Scientist: The target is ATP synthase subunit delta from Verrucomicrobiota, possibly one domain of it: MKIDKDSRKLSKQLFAASFTEGKLDAKRVAAIAKEVAGSKPRNALGILKEYRRLVRLESAKHHAIVESAVDLDEAMAKELTASLKAKYGKDLRTEFKVSPELLGGLRIKVGSDVIDGSVRERLRRLESELIYA

The starting design is a 66-residue minibinder: MAKIFKKVSESEILELILELLDLYIQFQEKREKSGGKGGDKDEDEMERLIIDELALLARYLEYNNQ

Structure prediction before any mutation:
Amino acid sequence: MKIDKDSRKLSKQLFAASFTEGKLDAKRVAAIAKEVAGSKPRNALGILKEYRRLVRLESAKHHAIVESAVDLDEAMAKELTASLKAKYGKDLRTEFKVSPELLGGLRIKVGSDVIDGSVRERLRRLESELIYA
Amino acid sequence: MAKIFKKVSESEILELILELLDLYIQFQEKREKSGGKGGDKDEDEMERLIIDELALLARYLEYNNQ
């Protein structure tokens, strides 16, 4: 309701113009954001809100965050990276973090997907099923 | 410090651009709700600072790509 059809259409066009050789181009994103904010077209705010949403969703699709309670050895990290690239695309960037609060297992975030196989999450699910209540 | 050993990646710059957009949108939403759009020099200057920072990030990316 706050974003009309014309603004949404323009945002999609600007989003399409943000790609170079099939990849999101940060230079184009900065230039487009600056131009819309500076020239103040009709409903500039609505256009920027939708554009930001599209860019953020696209950026997240190509960045996996893998959290583990302890360091993964190099062989396991390589195997996991290959598996994630097979599922999400070969241009996926994989970032590994050590998060001891997981207690064990892995938590993987790619875009809006979360695969949480951590010990902490398993305990949380058990509690939410009211087994301890 | 004239030189930084750590290179700033394009994905890090993209996150900064998105944070600037978040800030700009929040600022403009507050201006719309207050009805103070236009004529307030402090608010106009803040808007310009955000736009200038976006321009700086665009130039930084051009420089690093050459």

Where does it sit?

Colleague: On a mostly helical surface. The binder's first helix lies across the target's A26, V29, A33, L45, L48 and V55, alongside the basic K49, R52 and R56. Its second helix meets the target from A26 to K40. All structures here are models, so read every effect on binding as a prediction rather than a measurement.

Scientist: What does the first trial, D22->Y in the binder's first helix, do?

Colleague: Predicted binding is essentially unchanged, so the starting design remains the running best. D22 forms salt bridges with the target's R52 and R56, whereas tyrosine only rests against R52. The binder's Y24 gains a backbone hydrogen bond to target A37, and its I25 loses some packing. The gains and losses may cancel.

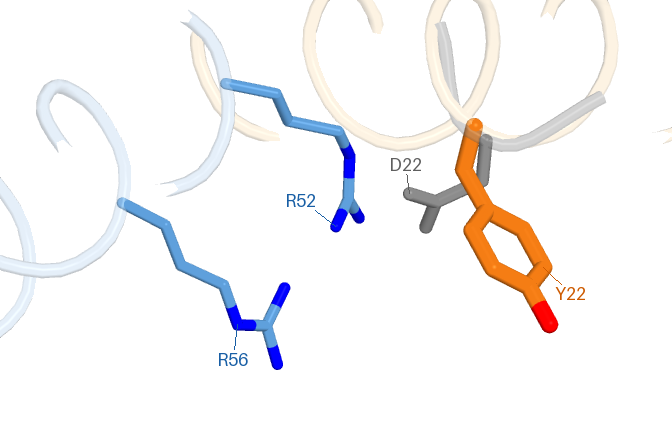
D22->Y near target R52 and R56, with the old side chain gray, the new one orange and target residues blue. Here and below, any dashes link polar atoms that lie close in one sampled model; the text follows the consensus of the predictions, so the two can differ.

Scientist: And L18->I, one turn back along that helix?

Colleague: It ranks higher and becomes the running best. Both side chains lie against the target's V55 and R56. Nearby, binder I17 picks up target V29, and binder Y24 hydrogen-bonds to the backbone of target A37. Isoleucine branches closer to the backbone, which may seat the helix a little differently.

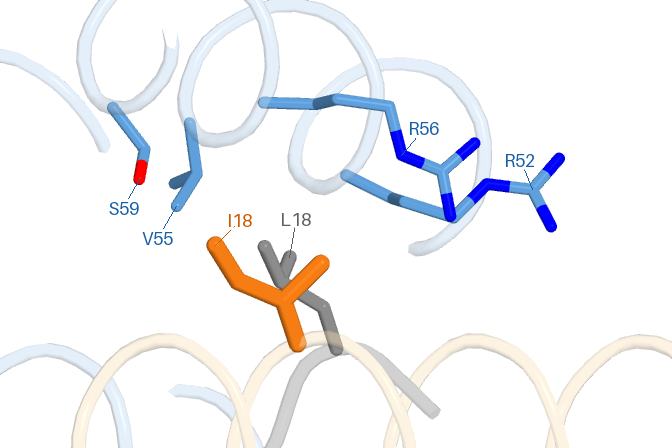
L18->I beside target R52, V55, R56 and S59.

Scientist: How does L21->H fare, also in the first helix?

Colleague: Predicted binding is sharply reduced, and leucine stays. L21 nestles against the target's L48 and R52, but the histidine variant has no reliable placement, so its contacts can't be read. A polar ring is plausibly a poor match for this largely nonpolar spot.

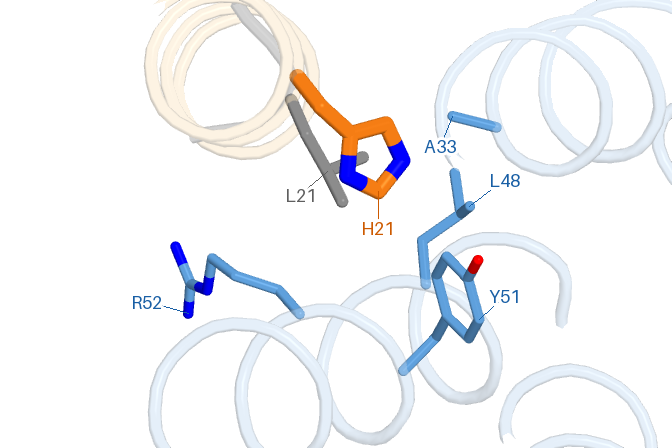
L21->H laid onto the earlier design's pose, with target A33, L48, Y51 and R52.

Scientist: What about S11->Q, near the start of that helix?

Colleague: Predicted binding is improved, and the substitution is carried forward. Serine only grazes the target's R93. Glutamine reaches target S59, hydrogen-bonding to its side chain and backbone, and lies against H62 and R93. Its binder neighbors join in: E12 meets R93, L14 meets S59, and E15 hydrogen-bonds to target H63. The longer amide appears to secure this end of the helix.

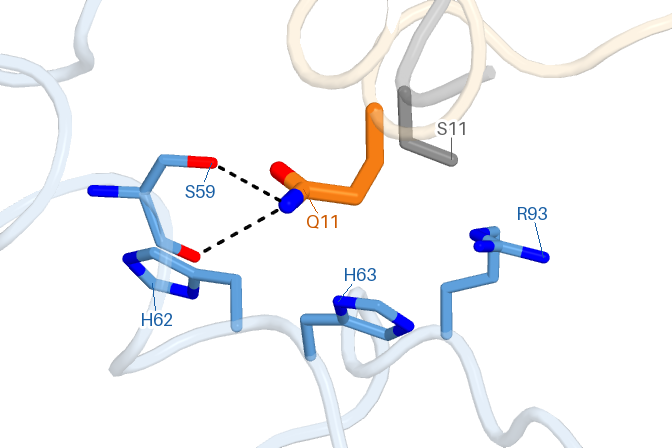
S11->Q among target S59, H62, H63 and R93.

Scientist: At the other end of the helix, what comes of E32->L?

Colleague: It ranks about level with the running best and isn't kept. Glutamate and leucine both merely brush the target's L45. A hydrophobic side chain probably gains little when it is too far out to be buried.

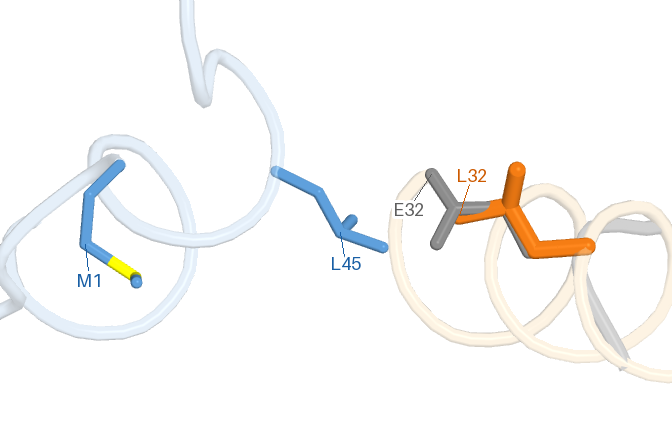
E32->L with target M1 and L45.

Scientist: Back at binder position 21, how does L21->M compare?

Colleague: There is no real change in predicted binding, so leucine remains. Methionine keeps leucine's contacts with the target's A33, L48 and R52 and extends to Y51 and V55. A flexible nonpolar chain seems to fit, though its extra reach brings no clear benefit.

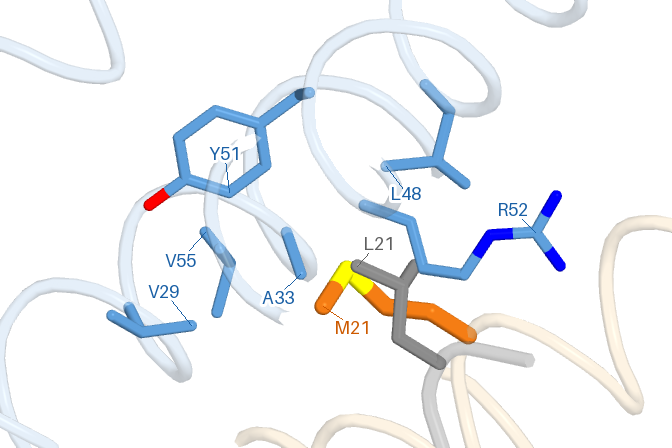
L21->M among target V29, A33, L48, Y51, R52 and V55.

Scientist: And L21->Y?

Colleague: That ranks far lower and is dropped. Tyrosine retains leucine's partners, adds the target's V29 and Y51, and hydrogen-bonds to the backbone at V29 and A33. Meanwhile, binder Y24 loses both its packing and its hydrogen bond with target A37. The rigid ring may fit only by shifting the helix, at a cost the new contacts don't repay.

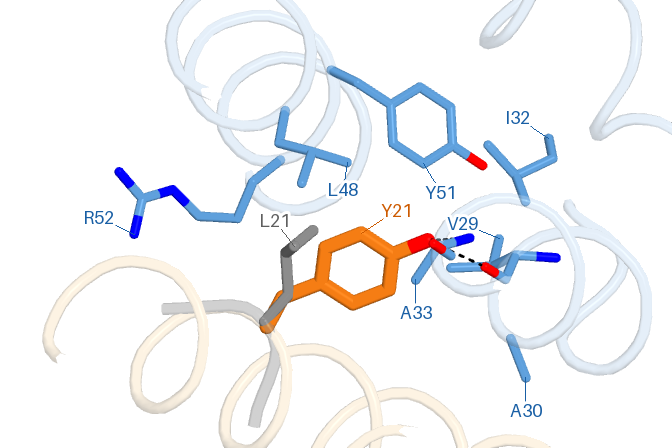
L21->Y with target V29, A33, L48, Y51 and R52.

Scientist: Over on the binder's second helix, what does L54->F do?

Colleague: It improves predicted binding, giving a new running best. In this design leucine touches just the target's A33, while phenylalanine spreads over A30, A33 and K34. Small alanines and the hydrocarbon stem of a lysine offer a shallow surface, which a flat ring probably covers better.

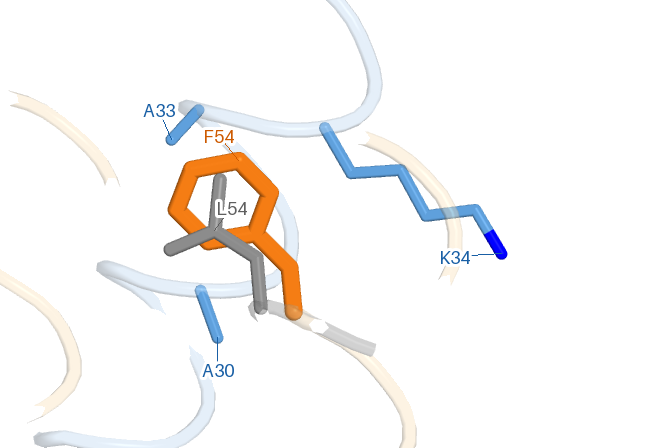
L54->F beside target A30, A33 and K34.

Scientist: What about E47->H, earlier in the same helix?

Colleague: The design ranks much lower, so glutamate stays. E47 forms a salt bridge with the target's K40, whereas histidine hardly reaches K40 or A37. Being mostly uncharged, it cannot replace that pairing, which likely contributes to the drop. A new contact between binder E29 and target L45 doesn't make up for it.

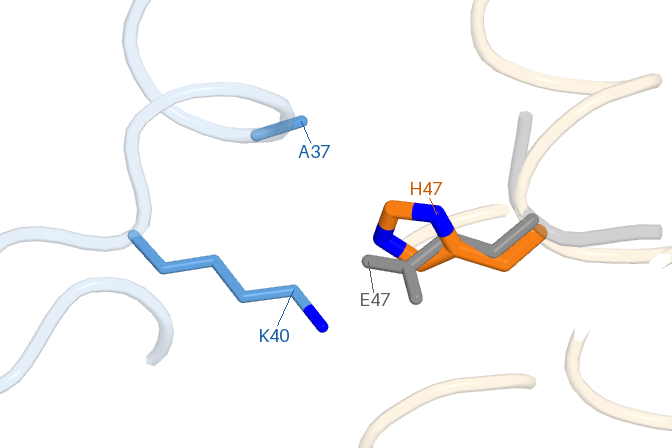
E47->H near target A37 and K40.

Scientist: How does Q11->N turn out in the first helix?

Colleague: Predicted binding is reduced, and the running best keeps glutamine. Asparagine has the same amide on a shorter chain. It loses the hydrogen bonds to target S59 and only skims H62 and D91. Binder L14 also comes off S59, and binder E15 stops packing against target H63. Reach seems to matter as well as chemistry.

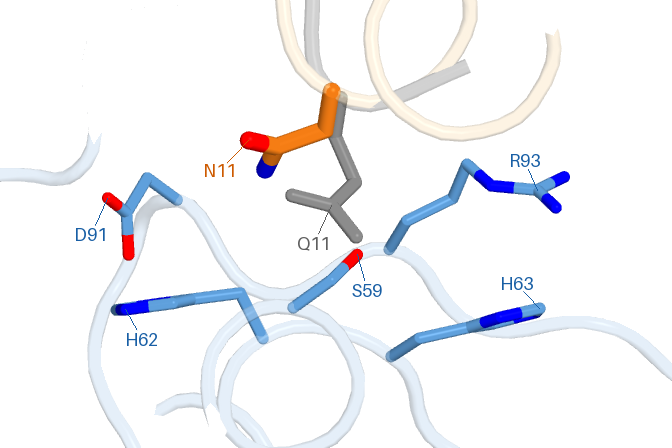
Q11->N with target S59, H62, H63, D91 and R93.

Scientist: And L21->F?

Colleague: It brings a large reduction in predicted binding and is discarded. Phenylalanine adds the target's A33 and Y51 to leucine's L48 and R52, but binder I17 loses target V29 and binder I25 loses L48. Histidine, tyrosine and phenylalanine all do badly here while methionine is tolerated, which suggests that ring shape is the trouble, beyond any polarity.

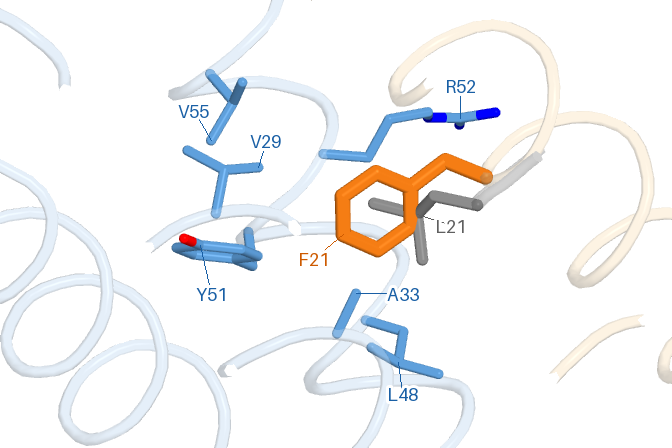
L21->F among target V29, A33, L48, Y51, R52 and V55.

Scientist: What happens with A58->E in the second helix?

Colleague: Predicted binding holds about steady, and alanine is retained. A58 scarcely meets the target's K27 and A30. Glutamate lies against K27 and A31 and forms a salt bridge with K34. But binder I51 loses K34, binder F54 loses A30, and binder E62 gives up its salt bridge with K27. It looks like an even trade.

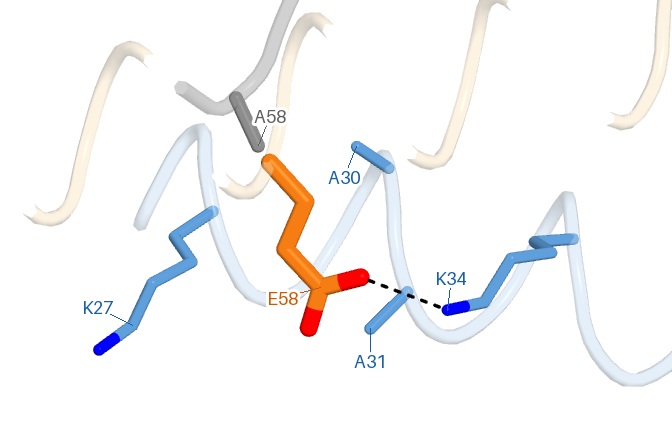
A58->E near target K27, A30, A31 and K34.

Scientist: And L61->V, a turn further on?

Colleague: This one ranks higher and takes over as the running best. Valine sits against the target's A26 and K27, just as leucine does. The smaller side chain might fit more comfortably, but the contacts don't explain the gain.

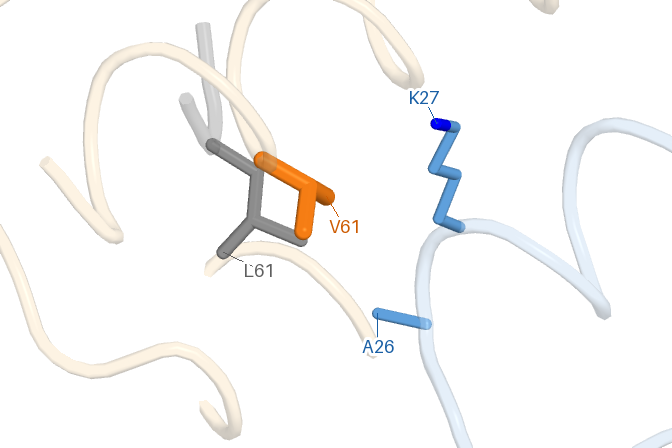
L61->V beside target A26 and K27.

Scientist: What does Q11->S do, restoring the binder's original residue?

Colleague: It ranks lower, so glutamine stays. The hydrogen bonds to target S59 disappear, and serine is left just brushing R93. Binder E12 lets go of R93, L14 lets go of S59, and E15 loses its hydrogen bond to target H63. This mirrors the earlier gain, supporting the idea that glutamine helps position its neighbors.

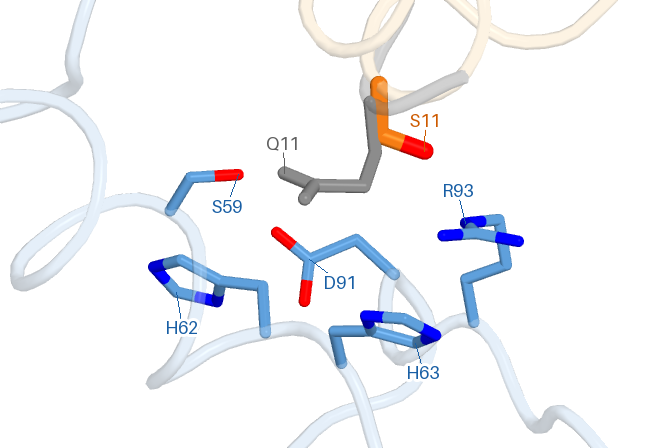
Q11->S with target S59, H62, H63, D91 and R93.

Scientist: How about one of those neighbors, with E15->N?

Colleague: Predicted binding is reduced, and the substitution is set aside. E15 hydrogen-bonds to the target's H63 and forms a salt bridge with R93. Shorter and uncharged, asparagine makes only glancing contact with S59 and R93. Binder Q11 also loses its bond to the S59 backbone, while binder E12 and L14 lose packing. These residues appear to support one another.

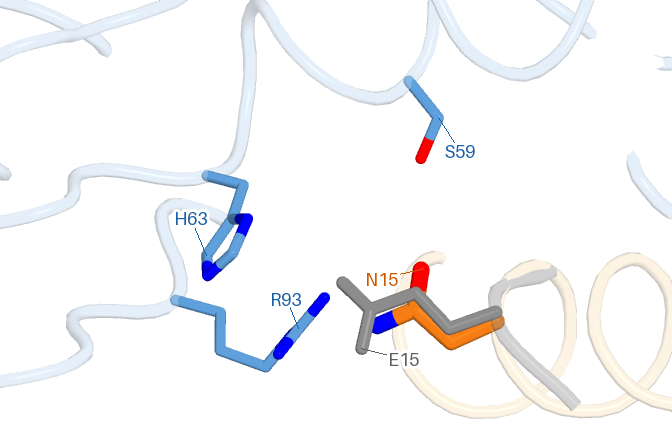
E15->N near target S59, H63 and R93.

Scientist: And next door, L14->F?

Colleague: It ranks far below the running best and isn't adopted. Leucine tucks among the target's L24, A26, V29 and S59. Phenylalanine exchanges V29 for D25, and binder E10 loses its packing and backbone hydrogen bond with target A26. E10 also escapes the like charge of D25, and small contacts appear elsewhere, but the ring probably crowds this corner too much.

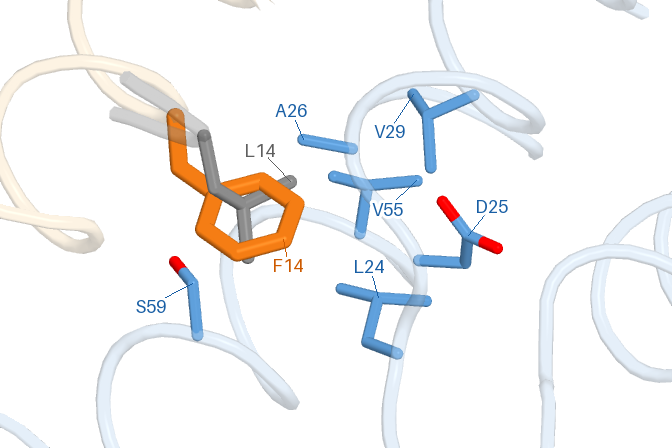
L14->F among target L24, D25, A26, V29, V55 and S59.

Scientist: Returning to the second helix, what is the result of E47->I?

Colleague: Predicted binding is reduced, leaving glutamate in place. The salt bridge to target K40 goes, and isoleucine finds no lasting contact with the target. Both replacements here remove the negative charge and rank lower, so that pairing likely matters. The contacts don't show why histidine costs more.

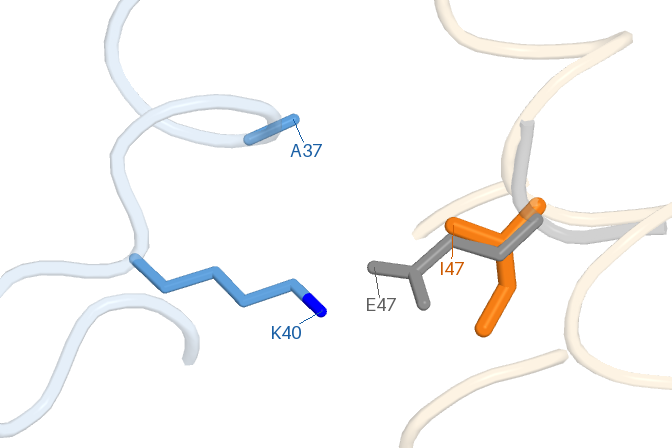
E47->I near target A37 and K40.

Scientist: What about Q11->H in the first helix?

Colleague: It ranks lower, and the running best stands. Histidine hydrogen-bonds to the target's R93 and rests against it, but gives up glutamine's contacts with S59 and H62. Binder E12, L14 and E15 lose the same contacts as they do with serine. A bond to R93 apparently cannot replace the link to S59.

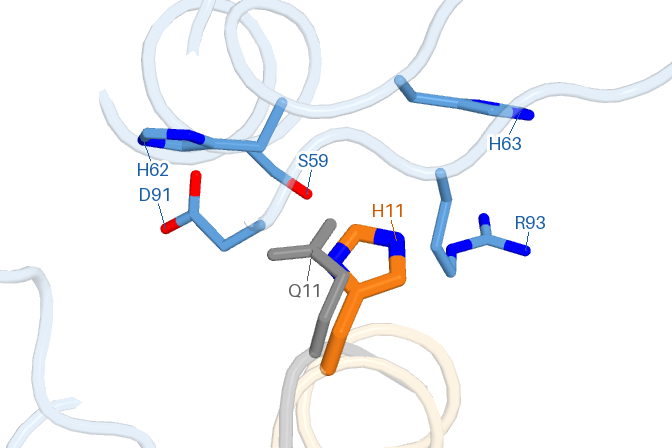
Q11->H with target S59, H62, H63, D91 and R93.

Scientist: And E32->D, at that helix's far end?

Colleague: Predicted binding is effectively unchanged, so glutamate remains. Like glutamate, aspartate sits at the very edge of target L45. With leucine also making no difference, this position seems to contribute little to the interface.

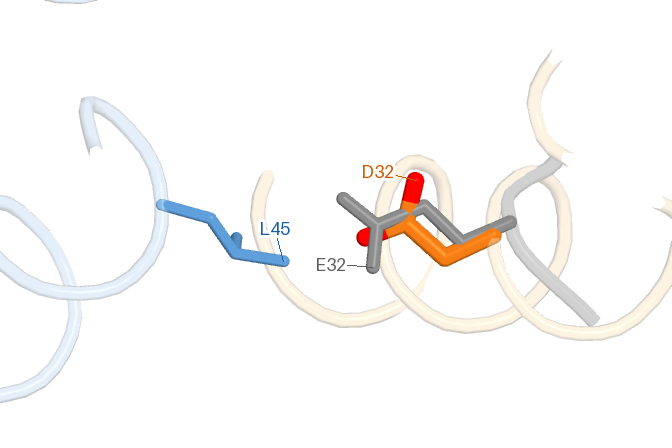
E32->D beside target L45.

Scientist: Which design is best overall?

Colleague: The one carrying S11->Q, L18->I, L54->F and L61->V. It ranks far higher than the start, and its interface is predicted with confidence. Its sequence is: MAKIFKKVSEQEILELIIELLDLYIQFQEKREKSGGKGGDKDEDEMERLIIDEFALLARYVEYNNQ

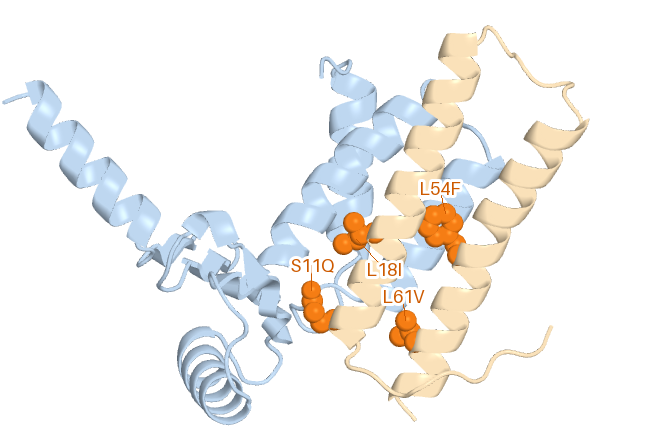
The whole final complex, with the target pale blue, the binder pale orange and the side chains that differ from the start as orange spheres.

Scientist: So what does this target want from a binder?

Colleague: The predictions favor an aliphatic core along the binder's first helix: leucine at 14 by target A26 and V29, isoleucine at 18 against V55 and R56, and leucine or methionine at 21 against L48 and R52. Binder I17, Y24 and I25 extend that surface, though no trial substitutes them. On the second helix, they favor phenylalanine at 54 over target A30, A33 and K34, and the compact valine at 61.

Around the core, they favor polar side chains long enough to reach their partners: glutamine at 11 for target S59, glutamate at 15 for H63 and R93, and glutamate at 47 for K40. Binder positions 22, 32 and 58 accept the substitutions tried, so not every salt bridge pays off. The changes they weigh against are rings at 14 or 21, shorter residues or histidine at 11, asparagine at 15, and removing the negative charge at 47.